Biochemist: The target is a Pseudomonas methylated-DNA--[protein]-cysteine S-methyltransferase, possibly just one domain: MSCVFKKMASPVGQLTLVARGAKLAAILWEHERQNRVRLGPLQEAAEHPLLLETERQLREYFAGTRERFELELDFVGTEFQRQVWQALLTIPFGETRSYSQIARQIGNPTAVRAVGAANGRNPISIVAPATG

The starting binder is an antibody Fv, numbered sequentially along each chain: VH: QVQLQQPGAELVRPGASVKLSCKASGYIFIRANINWFKQRPDQGLEWIGRISVLLELVHYNQKFKDKAILTVDRSSSTAYMQLSSLTSEDSAVYYCTRFSLDDRRKSLTAYWGQGTSVTVSS VL: DVVMTQTPLSLPVSLGDQASISCRSSQTSDDPNIYIELHWYLQKPGQSPKLLIYKVSNRVSGVPDRFSGSGSGTDFTLKISRVEAEDLGVYFCSQIVETSDTFGGGTKLEIK

This is the structural model for those sequences.
């Protein structure tokens, strides 16, 4: 299944929003490190409904009036990476989690450094944030 | 329950600096945006700026760019605003605020601290 | 810089009257790349401001349906169909243009 993208201006530079099907697959920074996030070929679709909605929610976030995103996500990665990224989404409203808490949550309490590495490869920046 | 706790009053001398605190109840949400406002008794509300916790990004009203510095300490769940080179024009109530979703009704709301009254006197 | 002009500055009413408050923005909104939000707040005596209406016309949960917001472009209106004692206070509009928030000067709703 191929990915489509839309670019948007933001206070943190130009963002590239990537969808796979009807789900958000990535939010990439203007100057992404090579190999940080690996996706297949991308085709521009500036009017894609999910990407337009993603853009709307991000604009609300940058305006300071949104804290939570209501978007369908498609994390592409290893099973361990997906477990980490899904755990990031389960953090209750107003709470934080450390890497060791995330490691315990996914059933691998000794994998703290691996959780940190997976978090650094998070393909959906801002929407699936690091623990804090 | 979401609360933003601010000290009630600060008395400071002209030319000094003051650092105002805004403590969130127990924790700061990683994607929180903390806004600061100034209100004098016979004048309207002025937006000073906003700090994005996740992005470590601060947006200032141009009027306050050389007056205010916004920071956050995640470990203590506290946002700070430092005001410098104080004059009588800085005597005001200063509020911190945060927008949030009301979980029960899926409606946007805003939470305000009770405000810190800063008095600059010689 | 955006300037928000509220009229009137003071609005004396009798209970049960309709009230109408105007807010005009100096920001033109015809550029599709500029993101804009408009909000209304109420500040009762001795209290912090509270969000009343967000994004022009959406009532915050718990706000009575006698409050309605409308408008577009540079002109916005808050209406109260039947003023009650709990509605008294100072009303502010605010506009966020991209990241910057600008407040109007306020309208004091008070008893005649």
């Amino acid at each position: 299944m191929s990915c489509v993208f839309k670019k948007m201006a933001s206070p943190v530079g130009q963002l590239t929003l990537v969808a796979r099907g009807a789900k958000l697959a990535a939010i990439l920074w203007e100057h992404e490190r090579q190999n940080r996030v690996r996706l297949g070929p991308l085709q521009e679709a500036a009017e894609h409904p999910l990407l337009l909605e993603t853009e709307r929610q991000l604009r609300e976030y940058f305006a300071g009036t949104r804290e939570r995103f209501e978007l369908e996500l498609d994390f592409v990665g290893t099973e361990f990476q997906r477990q980490v990224w899904q755990a990031l989404l389960t953090i209750p409203f107003g709470e934080t989690r450390s890497y060791s808490q995330i490691a315990r949550q996914i059933g691998n309490p000794t994998a703290v450094r691996a959780v940190g590495a997976a978090n650094g490869r998070n393909p959906i920046s801002i929407v699936a944030p690091a623990t804090g | 329950q979401v609360q933003l706790q601010q000290p009630g009053a600060e008395l400071v001398r002209p030319g000094a600096s003051v650092k105002l605190s805004c403590k969130a109840s127990g924790y700061i949400f990683i994607r929180a945006n903390i806004n600061w406002f100034k209100q004098r008794p016979d004048q309207g509300l002025e937006w000073i700026g906003r700090i994005s916790v996740l992005l470590e990004l601060v947006h200032y009203n141009q009027k306050f760019k050389d007056k205010a510095i916004l920071t956050v300490d995640r470990s203590s769940s506290t946002a700070y605003m430092q005001l410098s080179s104080l004059t009588s024009e800085d005597s005001a109530v200063y509020y911190c605020t945060r927008f949030s979703l009301d979980d029960r009704r899926k409606s946007l709301t805003a939470y305000w601290g009770q405000g810190t009254s800063v008095t600059v006197s010689s | 810089d955006v300037v928000m002009t509220q009229t009137p500055l003071s609005l004396p009413v009798s209970l049960g009257d309709q009230a109408s408050i105007s807010c005009r923005s100096s920001q033109t909104s015809d550029d599709p790349n500029i993101y804009i939000e408009l909000h209304w707040y109420l500040q009762k005596p001795g209290q912090s401001p509270k969000l009343l209406i967000y994004k022009v016309s959406n009532r915050v949960s718990g706000v009575p349906d006698r409050f309605s917001g409308s408008g577009s472009g540079t002109d916005f209106t808050l209406k109260i169909s039947r003023v009650e004692a709990e509605d008294l206070g100072v009303y502010f509009c605010s506009q966020i243009v991209e990241t910057s928030d600008t407040f109007g000067g306020g309208t004091k709703l008070e008893i005649k």

Where does it sit?

Structural biologist: All the structures and binding outcomes here are computed, not measured. I prefix antibody residues with heavy or light; the others belong to the target. The Fv straddles a helix end and the following loop, R59 to F69, and reaches P11, G94 and P129. Light K55 forms a salt bridge with E60, as heavy R98 does with E67.

Biochemist: In round one, is heavy I28T a stronger or weaker binder than the start, our reference?

Structural biologist: Neither; it is predicted to be about on par. In CDR-H1, isoleucine only grazes T96. Threonine rests against F93, but heavy Y27 leaves G94, perhaps an even trade. The reference changes only when a variant beats it.

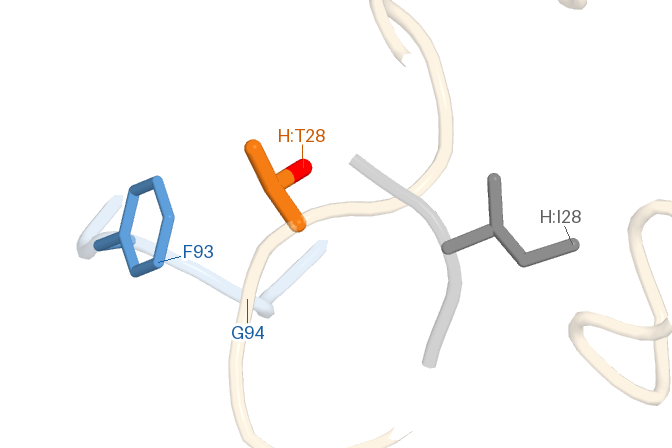
Heavy I28T near target F93 and G94, with the old binder overlaid on the new pose, the old side chain gray, the new orange and target residues blue. Throughout, dashed lines are the polar contacts of just the one model drawn; only those that persist from model to model count as bonds in the text.

Biochemist: How does heavy S100R affect the thermodynamic favourability of binding?

Structural biologist: It goes up in the prediction, making this the reference. Serine in CDR-H3 hardly reaches E67 and F93, whereas arginine lies against F93, despite nearing positive R68. Heavy L101 gains contacts with E60 and R66 and a backbone hydrogen bond with T65. That may outweigh the losses, which include heavy D103's salt bridge to R68.

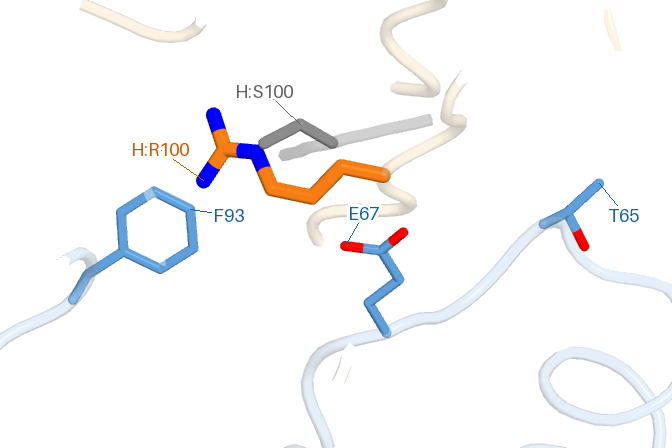
Heavy S100R with target T65, E67 and F93.

Biochemist: Would ordering heavy R31Y give me a better binder?

Structural biologist: No, an equivalent one is expected. Both side chains meet P129 from CDR-H1, and the ring adds contact with E67 to no evident benefit.

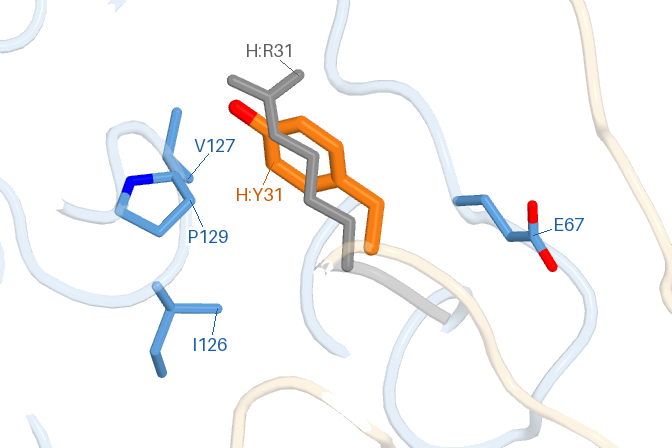
Heavy R31Y with target E67, I126, V127 and P129.

Biochemist: Is it correct that heavy I28T with heavy F29S outperforms the reference?

Structural biologist: Yes, it does in the prediction, and both mutations carry forward. Isoleucine touches F93 and G94; threonine keeps F93 and hydrogen-bonds to its backbone. Heavy F29 has no steady target contact, and serine merely brushes E67 and F93. Removing the ring may let CDR-H1 settle differently, but this round cannot separate the two mutations.

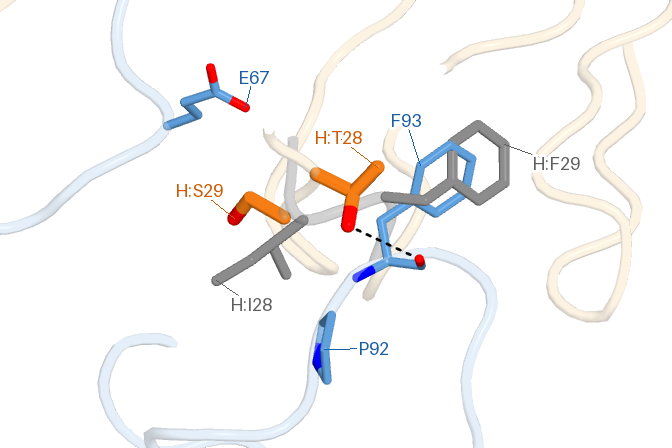
Heavy I28T and F29S near target E67, P92 and F93, with the old binder overlaid on the new pose.

Biochemist: Is heavy R31Y with heavy R104K stronger or weaker?

Structural biologist: Neither, as modelled. Tyrosine loses arginine's contact with Y61 but preserves E67, F69, P129 and the hydrogen bond to the V127 backbone. In CDR-H3, lysine gives up a backbone hydrogen bond to E70. The reference stands.

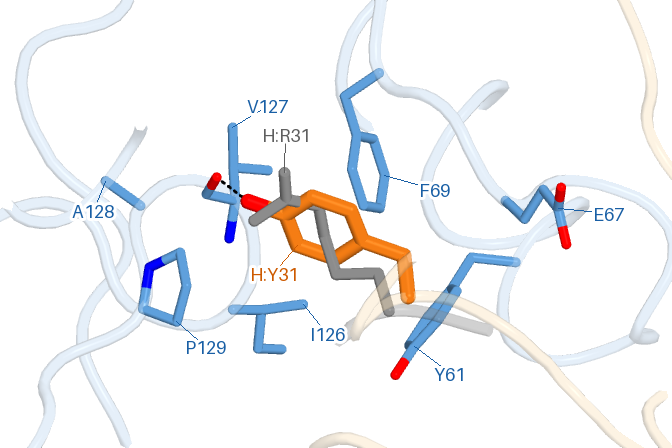
Heavy R31Y with target residues including Y61, F69, V127 and P129.

Biochemist: What do heavy R31G and heavy S52D do to the favourability of binding?

Structural biologist: It is predicted to go down. Glycine surrenders arginine's packing against Y61, F69 and P129 and its bond to V127. Aspartate in CDR-H2 keeps serine's hydrogen bond to Y61, while heavy N33 loses its own. Lost bulk is a plausible cause, though putting a charge against Y61 could also cost something.

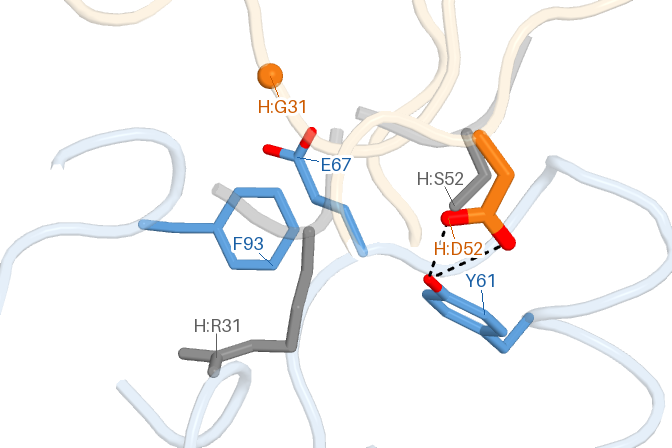
Heavy R31G and S52D near target Y61, E67 and F93, with the old binder overlaid on the new pose.

Biochemist: Would I get a better binder by ordering light D101L?

Structural biologist: No, the prediction is for an equivalent one. Neither side chain at this CDR-L3 position steadily touches the target, which may explain why removing the charge matters little.

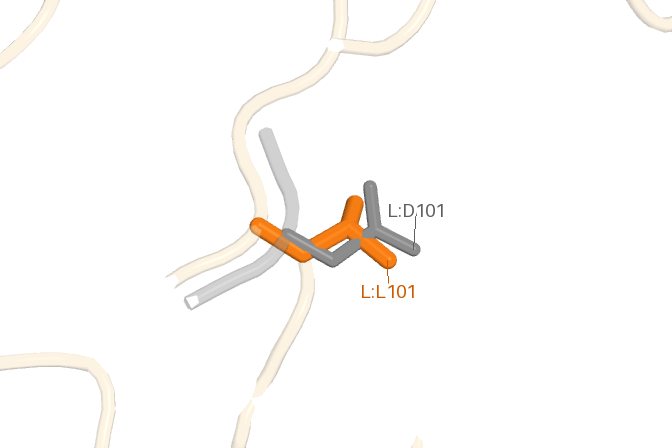
Light D101L, with no target residue close enough to draw.

Biochemist: Can I say light V97T outperforms the reference?

Structural biologist: No, computed performance is on par. Valine, also in CDR-L3, makes no lasting contact, and the similarly shaped threonine only skims A63. Elsewhere, light E98 gains contact with P11 as heavy H59 loses it.

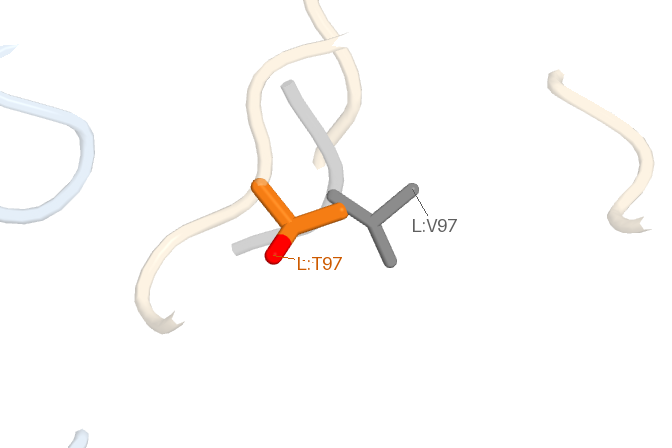
Light V97T, with no target residue near enough to show.

Biochemist: Does heavy T28L bind more strongly or more weakly?

Structural biologist: About the same, by prediction. Leucine abandons threonine's packing and hydrogen bond at F93 and scarcely meets G94. That bond therefore seems dispensable, hinting that heavy F29S matters in the earlier pair.

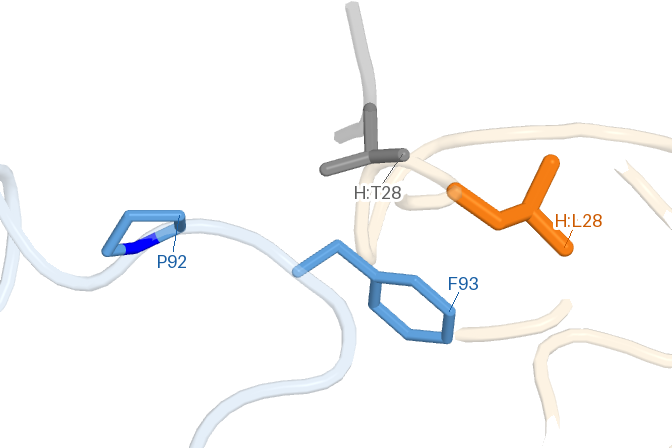
Heavy T28L with target P92 and F93.

Biochemist: How does favourability respond to heavy R31K with heavy F99M?

Structural biologist: It is essentially unaffected in the model. Lysine, long like arginine, retains E67, F69, P129 and the bond to V127. Methionine in CDR-H3 covers T65 as phenylalanine does. Both seem adequate substitutes, but neither is adopted.

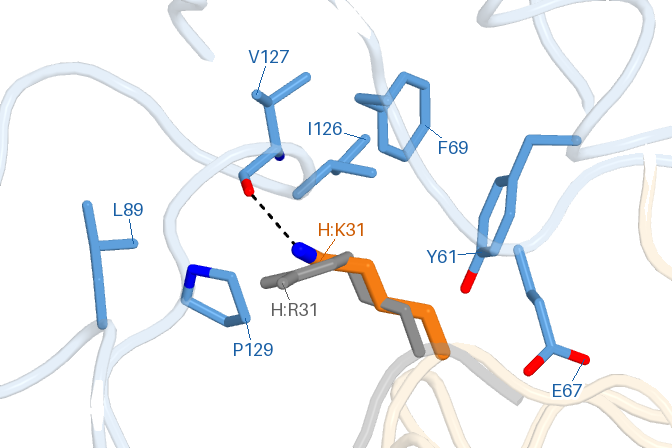
Heavy R31K with target residues including E67, F69, V127 and P129.

Biochemist: Would ordering light K55S with light T99S improve on what I have?

Structural biologist: No, expect a far worse binder. Lysine in CDR-L2 lies against E60 and forms a salt bridge with it; the short, neutral serine loses both interactions. Light position 99 just brushes P11 and F62 either way. I suspect the lost charge pair, although neither mutation is tried alone.

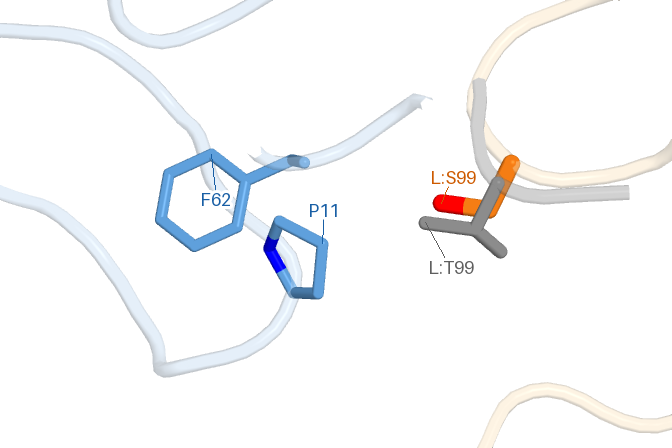
Light T99S with target P11 and F62.

Biochemist: Is it correct to say light I96P outperforms the reference?

Structural biologist: No, it is predicted to underperform by a wide margin. Isoleucine in CDR-L3 sits against A63 at the helix end, whereas proline meets T65. Heavy L108 loses T65, and light Y35 loses R59 and E60. Proline's constrained backbone may reshape the loop and disturb its neighbours' grip.

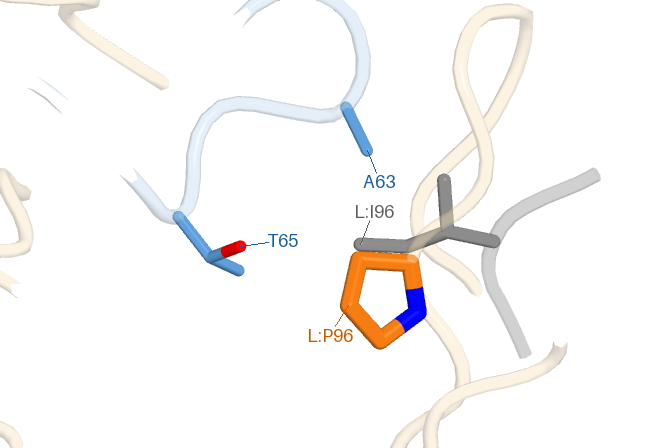
Light I96P with target A63 and T65.

Biochemist: Is heavy R31Y with heavy L55F a stronger or weaker binder?

Structural biologist: Neither; it is modelled as level with the reference. Tyrosine keeps arginine's partners and adds a hydrogen bond to the I126 backbone. In CDR-H2, leucine touches Y61, while phenylalanine also reaches V12, W29 and I126. The contacts do not explain why this broader coverage brings no gain.

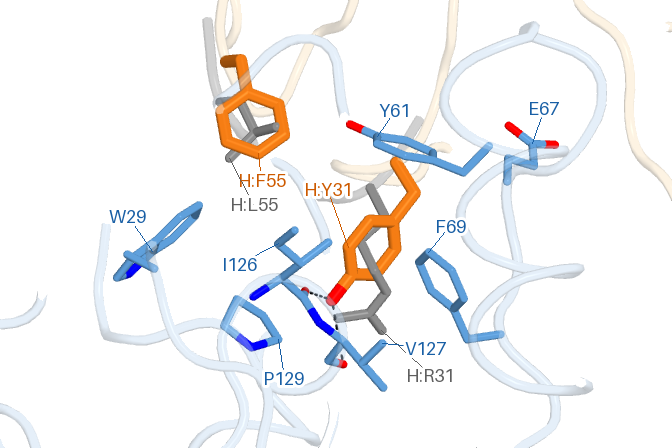
Heavy R31Y and L55F with target residues including W29, Y61, I126 and P129.

Biochemist: How does the reversion heavy R100S affect favourability?

Structural biologist: Predicted favourability falls. Serine hydrogen-bonds to E67 where arginine leans against it, but heavy L101 loses E60, R66 and its backbone bond with T65. Those same contacts appear in round two, so arginine probably helps by positioning its neighbour.

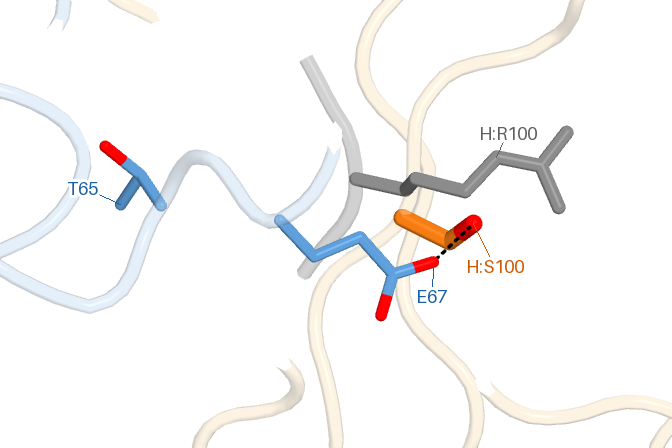
Heavy R100S with target T65 and E67.

Biochemist: Would heavy L55Y with heavy D102Y be a better binder to order?

Structural biologist: No, a worse one is predicted. Heavy Y55 trades leucine's contact with Y61 for W29 and I126, bonding to the latter's backbone. Heavy Y102 removes an acid near E70 but hardly engages the target. Leaving Y61 may hurt, since the tolerated phenylalanine keeps it, though either mutation could be responsible.

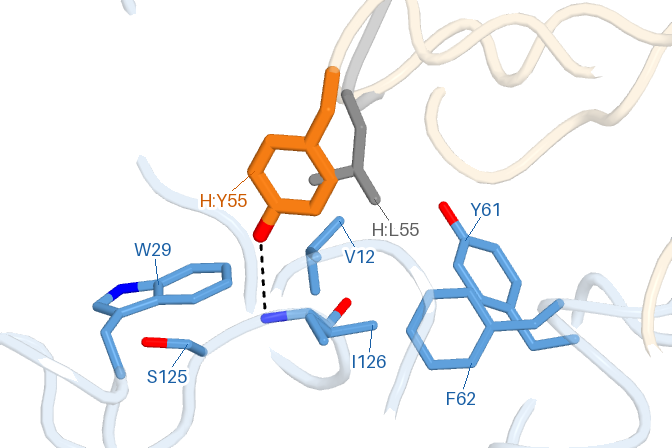
Heavy L55Y with target residues including W29, Y61 and I126.

Biochemist: Is it fair to say heavy R50T with heavy L101I outperforms the reference?

Structural biologist: No, its computed binding is far worse. Arginine in CDR-H2 covers A63 and G64 and hydrogen-bonds to the A63 backbone; threonine makes no steady contact. Isoleucine keeps all of leucine's contacts and adds packing against T65. Losing arginine is thus the likelier cause, perhaps because exposed carbonyls at a helix end suit a positive hydrogen-bond donor.

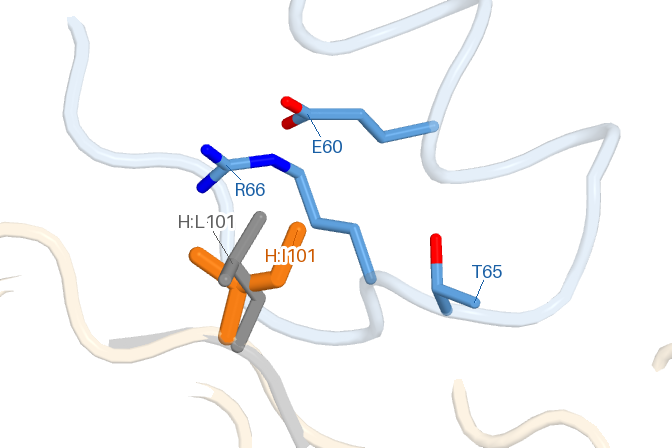
Heavy L101I with target E60, T65 and R66.

Biochemist: Which design is best overall?

Structural biologist: The one from round four, carrying heavy I28T, F29S and S100R. It is predicted to bind far better than the start, with moderate confidence in the modelled interface: VH: QVQLQQPGAELVRPGASVKLSCKASGYTSIRANINWFKQRPDQGLEWIGRISVLLELVHYNQKFKDKAILTVDRSSSTAYMQLSSLTSEDSAVYYCTRFRLDDRRKSLTAYWGQGTSVTVSS VL: DVVMTQTPLSLPVSLGDQASISCRSSQTSDDPNIYIELHWYLQKPGQSPKLLIYKVSNRVSGVPDRFSGSGSGTDFTLKISRVEAEDLGVYFCSQIVETSDTFGGGTKLEIK

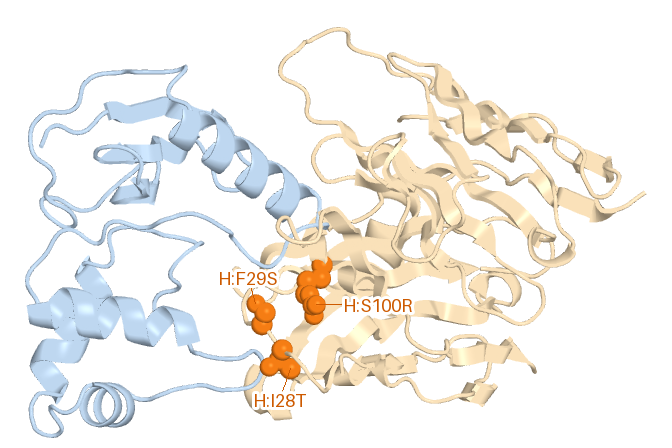
The whole final complex, with the target pale blue, the binder pale orange and side chains that differ from the start as orange spheres.

Biochemist: What does this target want from a binder?

Structural biologist: The predictions favour a close grip on E60 through E67. Heavy R100 has the clearest support, apparently holding heavy L101 against that stretch, and light position 96 prefers isoleucine to proline beside A63. Paired mutations suggest keeping long, positive side chains at light 55, for E60, and heavy 50, for the A63 backbone.

Around that core, heavy 31 accepts arginine, lysine or tyrosine, all large enough to reach F69 and P129. Heavy 55 accepts leucine or phenylalanine against Y61, and heavy 99 phenylalanine or methionine against T65. A small serine at heavy 29 is favoured alongside either threonine or leucine at heavy 28.

The predictions argue against proline at light 96 and against shortening the long side chains at heavy 31, 50 and 100 or light 55. Extra contacts alone do not reliably improve predicted binding.